# Antibody Fv design against a cupin domain-containing protein from Oscillospiraceae

Target sequence: MTLMCIPVGGDIGVEIHPDTDQCIRVEAGRAIVRMGACKDKLEHCHQLAAGDTVFVPCGTWHNICNVGSSPLKLSSIYVPPHHPRGTIHRTKAEAERAEH

Starting heavy and light chains, each numbered sequentially: VH: EVQLVESGGGLVQPGGSLRLSCEASEIPEDIKQMNWVRQAPGKGLEWVSIITPSGHTYYADSVKGRFTISRDNSKNTMYLQMNSLRAEDTAVYYCARNSPFSPFAFWGQGTLVTVSS VL: QSVLTQPPSVSAAPGQKVTISCSGSSSNIGHHSVSWYQQLPGTAPKLLIYDNKKKPSGIPDRFSGSKSGTSATLGITGLQTGDEADYYCGTDDRRTPGEVFGGGTKLTVL

The two are predicted to dock like this:
């Protein structure tokens, strides 16, 4: 589990995780999450507020923008997507890493 | 220092359209998140719309489907296309820019839109 | 009405102290930062306080902000006649797109 703080007016920048799914929860603030198959075309747009969660599949280009008037606080869990059927994984919250 | 100048306001009949502009007349090159905020005569502030540097948009429920915010980064200009105007859209319209850490850090002078028969 | 409640008006003499309240709920102030805006007569709003208590460059020390629970307070000490203005609180709200503002408080300096 990773913790992030995005200042008002900020974003994380366009990124991709080729081999990992990502579950992102808004702990505080308001975000726009954009996703797409191409780095230059993030056509799917989702607005999130505190308590909301979005799933970003592996291999998906995405960005997260703070569009609120508060610092945006996010928690994220990275889940390996390529497990054989019947593999047991304990999805655990990872140790918090404060940033910003 | 950033200065924001709105234009395009005026008198229009219900059902009509107007296009507002917000121009940053001073450097810097930084084209941050931009907002439209309106204030009906004698009333408080109402948020209308935001556009991000990459052009993604969000709208208040009261204007969604009727208003379209856009930007031309090469001209440091933001626009608000207002269609299907109603009497309750009568207001001074401000553009306002977010800055790092600071919401609505800079405001324009506003432009008056009057929707009346 | 507004989801954020402010008194419609407050007044005090020059040199005195005044506070302006902003009452909300867990869906807004309770989970989000509060900002304050000053609107002098005939002018655009100006950011006065952000992130509950932080001040942009150029805002005098006599302006202060605080937040407790679902309420926020703007404090002004050493009142001057130039402080006569409308004051708005603003914050995010989980259920409302964009910023929500209080109804405004008219400060009169007598």
């Amino acid at each position: 589990m990773t913790l992030m703080c995005i200042p008002v007016g900020g974003d994380i920048g366009v990124e991709i995780h080729p081999d990992t799914d990502q579950c992102i929860r808004v702990e505080a603030g308001r975000a726009i999450v954009r996703m797409g198959a191409c780095k230059d075309k993030l056509e799917h747009c989702h607005q999130l507020a505190a308590g909301d969660t979005v799933f970003v599949p592996c291999g998906t280009w995405h960005n997260i923008c703070n569009v609120g008037s508060s610092p945006l606080k996010l928690s994220s869990i990275y889940v390996p997507p390529h497990h054989p059927r019947g593999t047991i994984h304990r999805t655990k919250a990872e140790a918090e890493r404060a940033e910003h | 220092e950033v200065q924001l100048v709105e234009s395009g306001g005026g008198l229009v009949q219900p059902g009509g359209s107007l296009r507002l502009s917000c121009e940053a007349s001073e450097i810097p090159e930084d084209i941050k998140q931009m907002n439209w905020v309106r204030q009906a005569p004698g009333k408080g502030l109402e948020w209308v719309s935001i556009i991000t540097p990459s052009g993604h948009t969000y709208y208040a429920d009261s204007v969604k489907g009727r208003f379209t915010i856009s930007r031309d980064n090469s001209k440091n200009t933001m626009y608000l296309q207002m269609n299907s105007l109603r009497a309750e859209d009568t207001a001074v319209y401000y553009c306002a820019r977010n800055s790092p850490f600071s919401p609505f850090a800079f405001w324009g002078q506003g432009t008056l839109v009057t929707v009346s028969s | 009405q507004s989801v954020l409640t402010q008194p419609p008006s407050v007044s005090a003499a020059p040199g005195q102290k005044v506070t302006i309240s902003c009452s909300g709920s867990s869906s807004n102030i309770g989970h989000h930062s509060v900002s304050w805006y000053q609107q002098l007569p005939g002018t655009a709003p100006k950011l006065l306080i952000y992130d509950n208590k932080k001040k942009p460059s150029g805002i005098p020390d006599r302006f202060s902000g605080s937040k407790s629970g679902t309420s926020a307070t703007l404090g002004i000490t050493g009142l001057q006649t130039g402080d006569e203005a409308d004051y708005y609180c603003g914050t995010d709200d989980r259920r409302t797109p964009g910023e929500v503002f209080g109804g405004g408080t008219k400060l009169t300096v007598l």

All structures and binding effects here are computed estimates that only experiments could confirm.

## CDR-L3 and neighbouring loops

Round 1 tests heavy p.Phe101Trp + light p.Asp92Phe. Heavy Phe101 rests on target Pro7 and shares a backbone hydrogen bond with target Val8, while light Asp92 lies against target Gly68 and hydrogen-bonds to the backbone of target Ser69. The pair is expected to reduce affinity sharply. No reliable pose emerges, perhaps because both replacements are bulkier and phenylalanine cannot make aspartate's hydrogen bond.

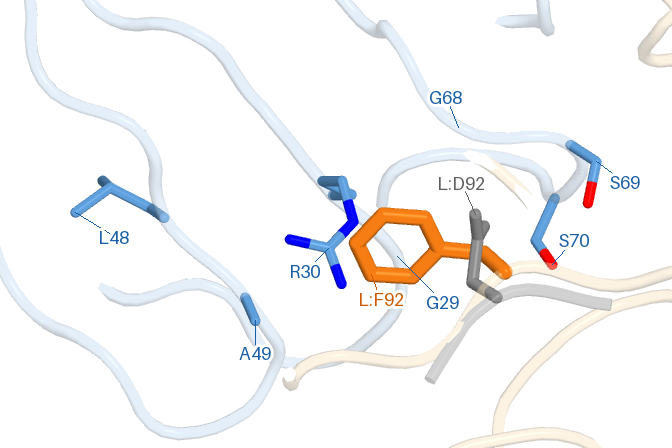
Light p.Asp92Phe overlaid on the earlier pose near target Arg30, Gly68 and Ser69, with the old side chain gray, the new one orange and target residues blue. The close-ups each come from a single predicted structure, whose polar contacts are dashed; a bond that most other predictions lack is treated as absent in the text.

Round 2 makes light p.Pro97Gln + p.Glu99Ser. Light Pro97 only grazes target Arg30, and light Glu99 hydrogen-bonds to target Ser69. This variant underperforms badly in silico, and its placement is uncertain. Serine may be too short to replace glutamate, and losing proline may loosen the loop.

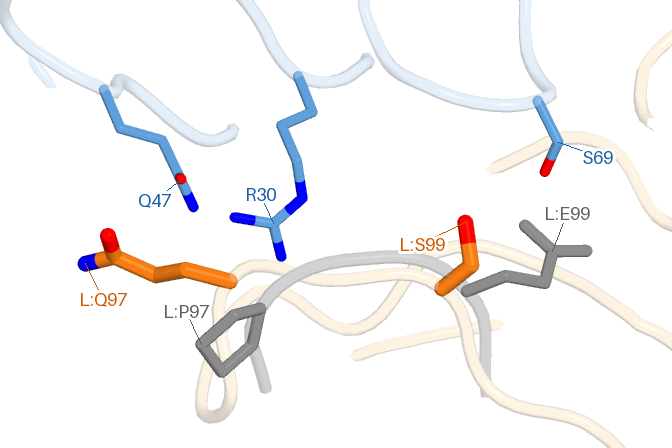
Light p.Pro97Gln + p.Glu99Ser overlaid on the earlier pose, with target Arg30, Gln47 and Ser69.

In round 3, heavy p.Pro103Val + light p.Asp51Asn replaces a proline nestled against target Val8 and Ser69 and an aspartate touching target Pro71. Affinity is expected to fall. Without a dependable pose, it is unclear whether the lost ring or the lost charge matters more.

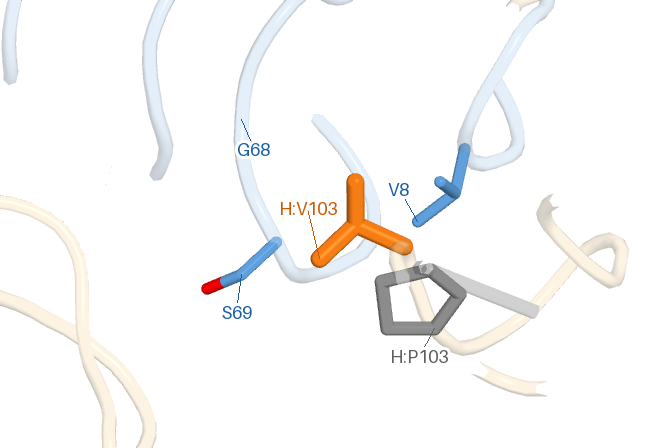
Heavy p.Pro103Val beside target Val8, Gly68 and Ser69.

Round 4 combines heavy p.Ile50Phe + light p.Asp92Asn. Heavy Ile50 contacts target Val67, and light Asp92 holds the target's Gly68–Ser69 segment. The design underperforms by a wide margin in silico and cannot be positioned with confidence. Asparagine keeps aspartate's size, so the missing charge may matter, though crowding by the phenylalanine is also plausible.

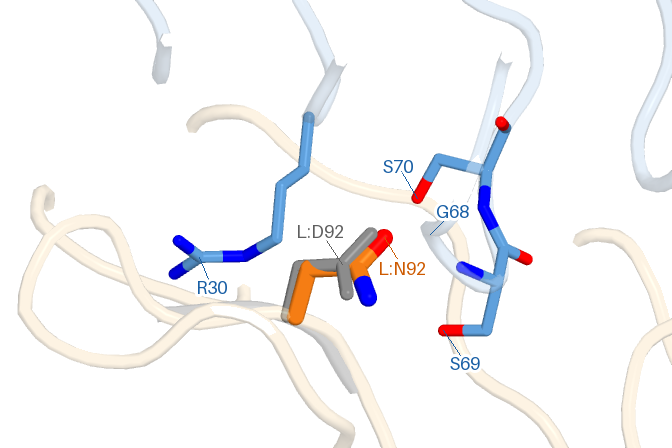
Light p.Asp92Asn superimposed on the earlier pose near target Arg30 and Gly68–Ser70.

Round 5, light p.Pro97Leu + p.Glu99Ala, revisits the proline skimming target Arg30 and the glutamate bonded to target Ser69. These changes are expected to reduce affinity greatly, and the binding mode is unresolved. As in round 2, loop rigidity and a long hydrogen-bond acceptor are probably lost together, so their effects cannot be separated.

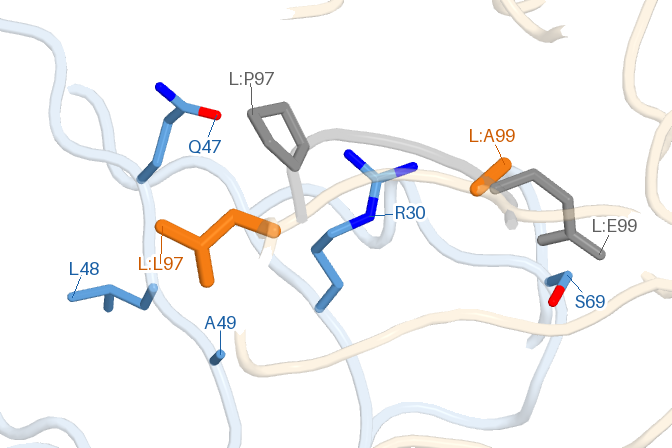
Light p.Pro97Leu + p.Glu99Ala with target Arg30, Gln47, Ala49 and Ser69.

## Around CDR-H2 and CDR-H1

Round 6 introduces heavy p.Ser54Thr + p.Tyr58Thr. Heavy Ser54 hydrogen-bonds to target Arg34, and heavy Tyr58 both leans on and hydrogen-bonds to target Gln47. The variant underperforms in silico, with no trustworthy pose. Shortening the tyrosine may leave a gap that nothing else in this variant fills.

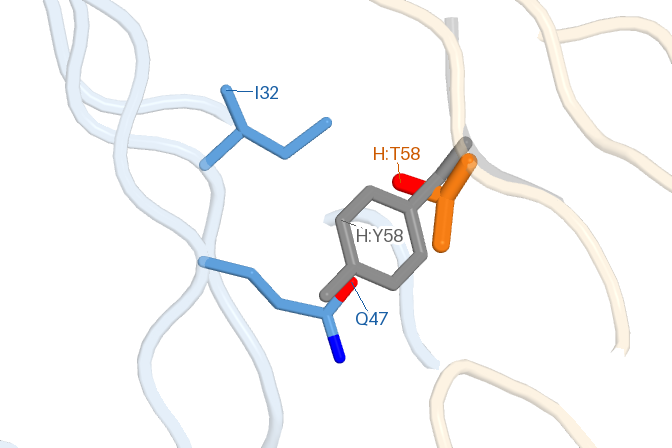
Heavy p.Tyr58Thr overlaid on the earlier pose beside target Ile32 and Gln47.

The changes in round 7 are heavy p.Gln33Asn + light p.Asp92His. Heavy Gln33 sits against target Gly9 and hydrogen-bonds to the backbone of target Asn66, much as light Asp92 does at target Gly68 and Ser69. A steep reduction in affinity is expected, and the geometry is uncertain. The shorter amide may not reach its partner, and histidine lacks aspartate's negative charge.

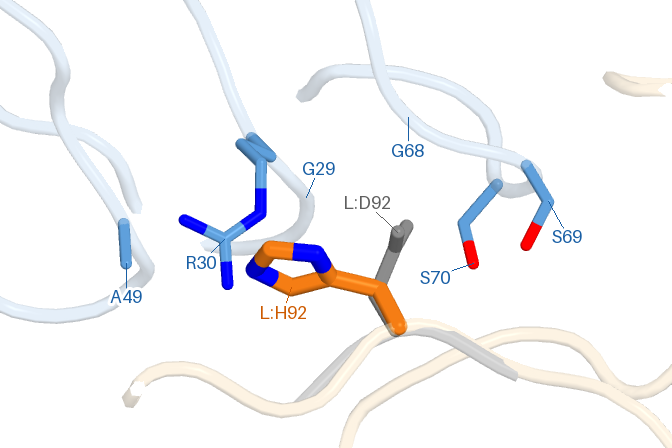
Light p.Asp92His superimposed on the earlier pose near target Arg30 and Gly68–Ser70.

Round 8 tries heavy p.Gln33Ile + light p.Ser33Asn, replacing the glutamine bonded to target Asn66 and a serine resting on target Ser70. It underperforms in silico and yields no firm pose. Isoleucine's side chain cannot hydrogen-bond, and asparagine may be too large for the serine's place.

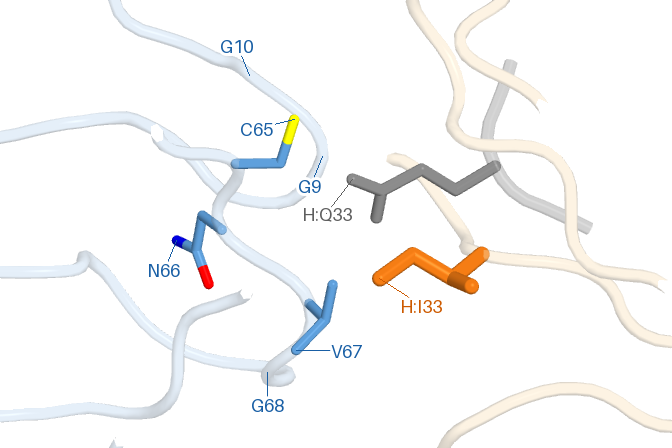
Heavy p.Gln33Ile among target Gly9, Gly10 and Cys65–Gly68.

With heavy p.Gln33Ala + p.Pro100Lys, round 9 alters the contact with target Gly9 and Asn66, along with a proline that brushes target Val8. The combination is expected to reduce affinity severely. Its pose is unreliable, but loss of the glutamine's hydrogen bond is a plausible cause, shared with the previous two rounds.

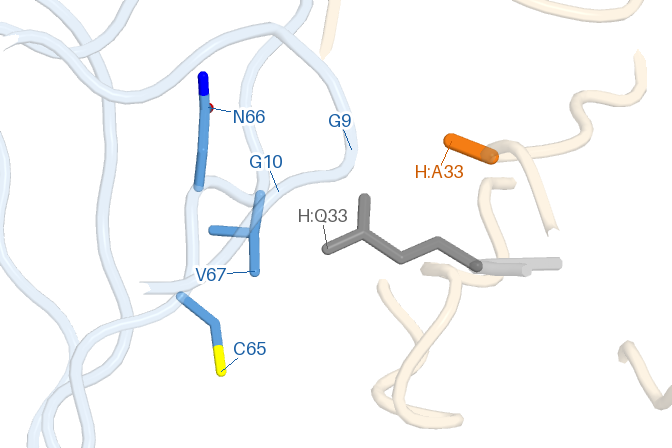
Heavy p.Gln33Ala near target Gly9, Asn66 and Val67.

## Around CDR-H3 and CDR-L3

Round 10 pairs heavy p.Pro103Tyr + light p.Asp92Leu. The proline meets target Val8 and Ser69, and the aspartate bonds to the backbone of that same serine. In silico, the pair underperforms heavily and finds no convincing placement. Both changes probably disturb the fit around target Ser69, one through bulk and the other through lost polarity.

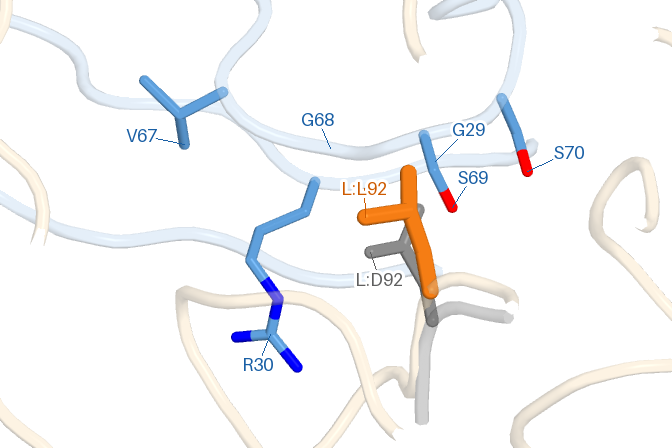
Light p.Asp92Leu overlaid on the earlier pose near target Arg30 and Val67–Ser70.

Round 11 applies heavy p.Phe101Val + light p.Ser33Asn to the residues lying on target Pro7 and Ser70, respectively. Affinity is expected to drop substantially, and no clear pose is found. Valine may cover the target proline less well than phenylalanine, although the asparagine also appears in the underperforming round 8.

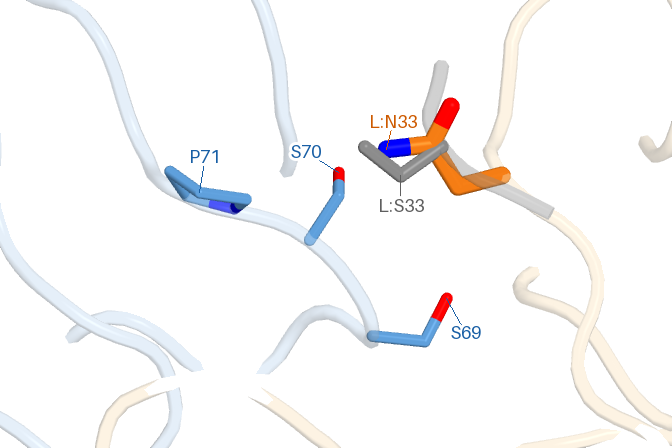
Light p.Ser33Asn beside target Ser69, Ser70 and Pro71.

Round 12 examines light p.Thr91Tyr + p.Arg94His. Light Thr91 has only a marginal contact with target Ser69, while light Arg94 lies on target Ala50 and hydrogen-bonds to its backbone. The variant strongly underperforms in silico, leaving the starting design as the best design so far. The pose is doubtful, but histidine may lack arginine's reach, and tyrosine may crowd the loop.

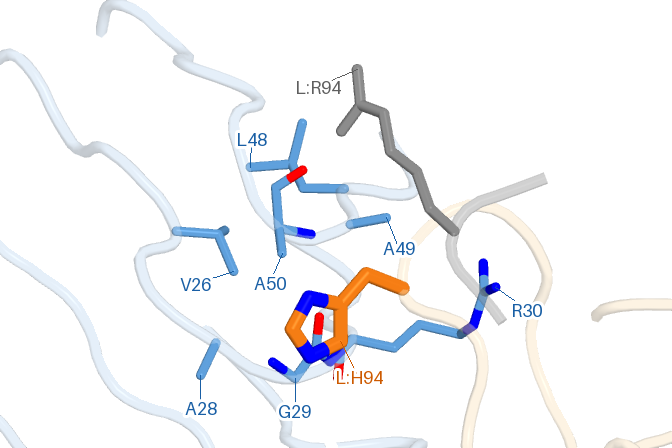
Light p.Arg94His superimposed on the earlier pose near target Arg30, Ala49 and Ala50.

## The target's strands and flanking loops

Round 13 makes heavy p.His56Trp + p.Tyr58Thr. Heavy His56 contacts and hydrogen-bonds to target Arg34, and heavy Tyr58 does likewise with target Gln47. The pair is expected to enhance affinity greatly and becomes the best design so far.

Heavy Trp56 spreads across target Ile32, Cys45, Gln47 and Val67, while heavy Thr58 just skims target Gln47. Light Asp92 gains a salt bridge with target Arg30. Heavy Gln33 loses its packing on target Gly9, heavy Ile50 its packing on target Val67, and heavy Ser54 its hydrogen bond to target Arg34. The indole's coverage of a largely nonpolar patch probably outweighs these losses. Threonine may make room for it, which would fit that change faring differently in round 6, but neither change is tested alone.

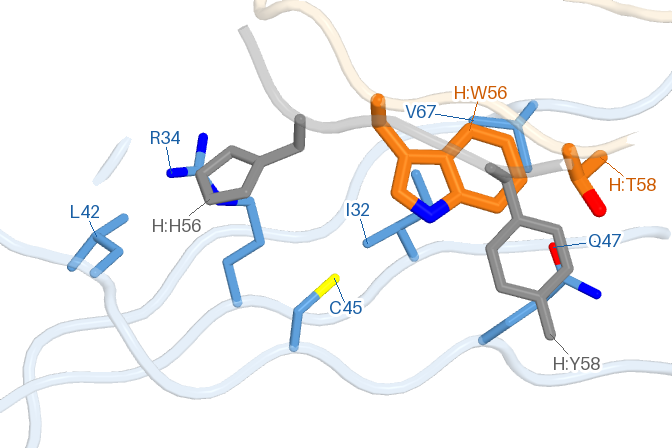
Heavy p.His56Trp + p.Tyr58Thr with target Ile32, Arg34, Cys45, Gln47 and Val67.

Round 14 adds heavy p.Gln33Ser + p.Phe101Tyr to that design. The glutamine still bonds to the backbone of target Asn66, and the phenylalanine still engages target Pro7 and Val8. Compared with round 13, a large reduction in affinity is expected, and no credible pose results. Serine is likely too short, and tyrosine's hydroxyl may fit poorly.

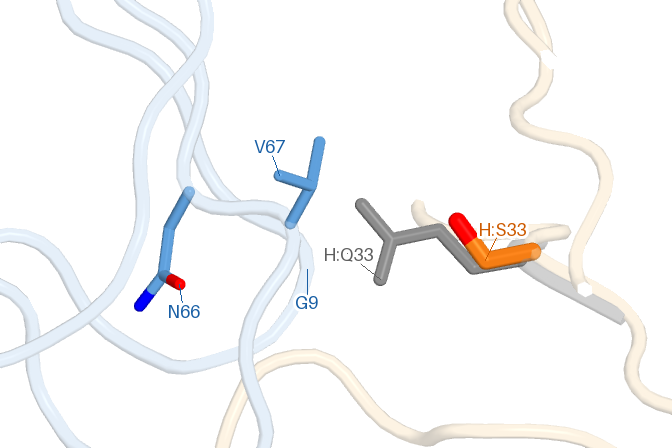
Heavy p.Gln33Ser overlaid on the earlier pose near target Gly9, Asn66 and Val67.

Round 15 instead adds light p.Ser35Thr + p.Arg94His. Light Ser35 has no persistent target contact. Light Arg94 now rests on target Ala49, bonds to the backbone of target Ala50 and forms a salt bridge with target Asp52. The variant underperforms the best design so far in silico.

Light Thr35 likewise makes no lasting contact, and light His94 only brushes the two target alanines. Heavy Phe101 loses its hold on target Pro7 and Val8, and light Ser33 slips off target Ser70. Heavy Asn98 and Pro100 gain hydrogen bonds to the backbone of target Val8, and heavy Gln33 regains target Gly9. These gains apparently fail to offset the losses, notably arginine's salt bridge and hydrogen bond.

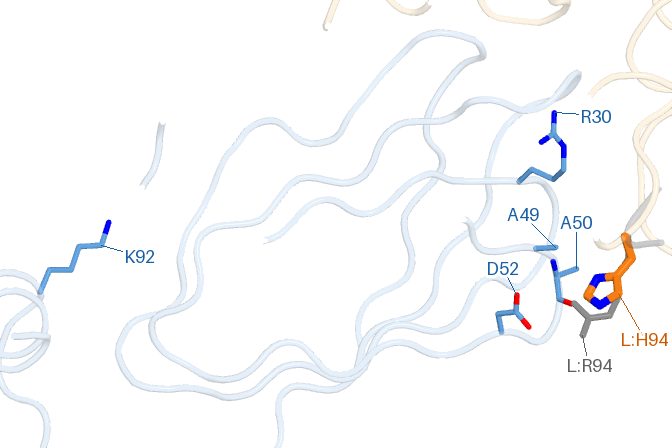
Light p.Arg94His near target Arg30, Ala49, Ala50 and Asp52.

Round 16 builds heavy p.Ser54Leu + p.Pro100Lys onto the round 13 design, where the serine only grazes target Arg34 and the proline target Val8. It outperforms that design in silico and is kept.

Heavy Leu54 lightly touches target Asn63 and Cys65, and heavy Lys100 does the same at target Pro7 and Val8. Heavy Trp56 trades target Gln47 and Val67 for Arg34, heavy Gln33 and Ile50 recover their packing on target Gly9 and Val67, and light Asp92 loses its salt bridge. The new side chains' faint contacts do not explain the gain, which may come from the interface resettling.

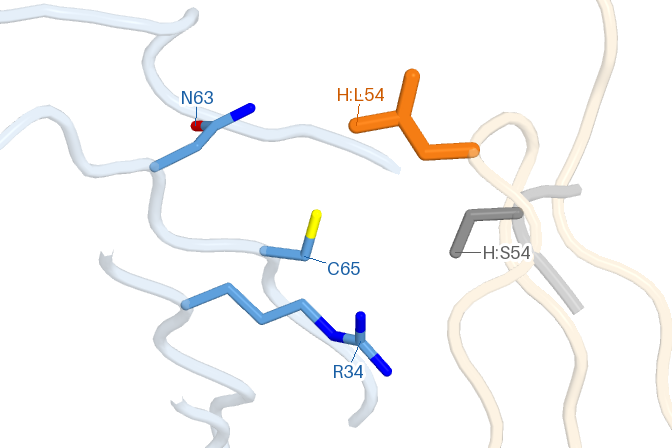
Heavy p.Ser54Leu beside target Arg34, Asn63 and Cys65.

## The interface as a whole

The best design overall carries heavy p.Ser54Leu + p.His56Trp + p.Tyr58Thr + p.Pro100Lys and the original light chain. It far outperforms the start in silico, with a confidently predicted interface.

Final sequences: VH: EVQLVESGGGLVQPGGSLRLSCEASEIPEDIKQMNWVRQAPGKGLEWVSIITPLGWTTYADSVKGRFTISRDNSKNTMYLQMNSLRAEDTAVYYCARNSKFSPFAFWGQGTLVTVSS VL: QSVLTQPPSVSAAPGQKVTISCSGSSSNIGHHSVSWYQQLPGTAPKLLIYDNKKKPSGIPDRFSGSKSGTSATLGITGLQTGDEADYYCGTDDRRTPGEVFGGGTKLTVL

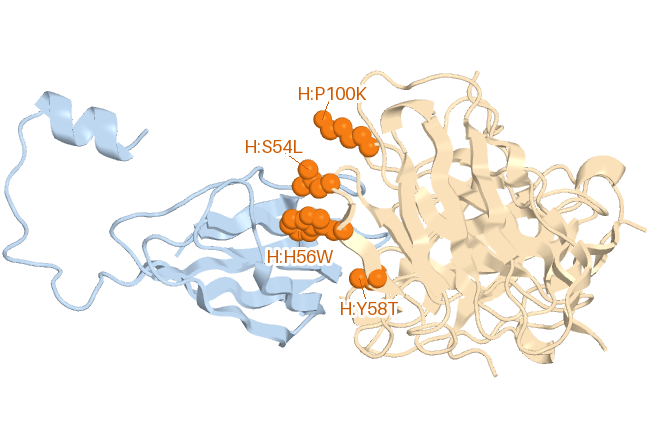
The final complex, with the target pale blue, the binder pale orange and side chains that differ from the start as orange spheres.

The predictions favor a large aromatic at heavy 56 with a small neighbour at heavy 58. In the final model, the tryptophan covers target Ile32, Val33, Arg34, Asn63 and Cys65, and the threonine meets target Ile32 and Gln47. Leucine at heavy 54 and lysine at heavy 100 are favored together in this setting. The nonpolar contacts to retain are heavy Ile50 on target Val67, heavy Phe101 on target Pro7 and heavy Pro103 on target Val8.

Elsewhere, the predictions favor polar side chains of the right length and charge: heavy Gln33 for the backbone of target Asn66, light Asp92 and Glu99 for the target's Ser69 region, and light Arg94 for target Ala50 and Asp52. Light Ser33 and Asp51 complete the fit at target Ser70 and Pro71. The changes to avoid are shortening these polar side chains, removing their charges or adding bulk around the target's Gly68–Ser70 loop. Every round changes two residues at once, so each single-position preference remains an inference.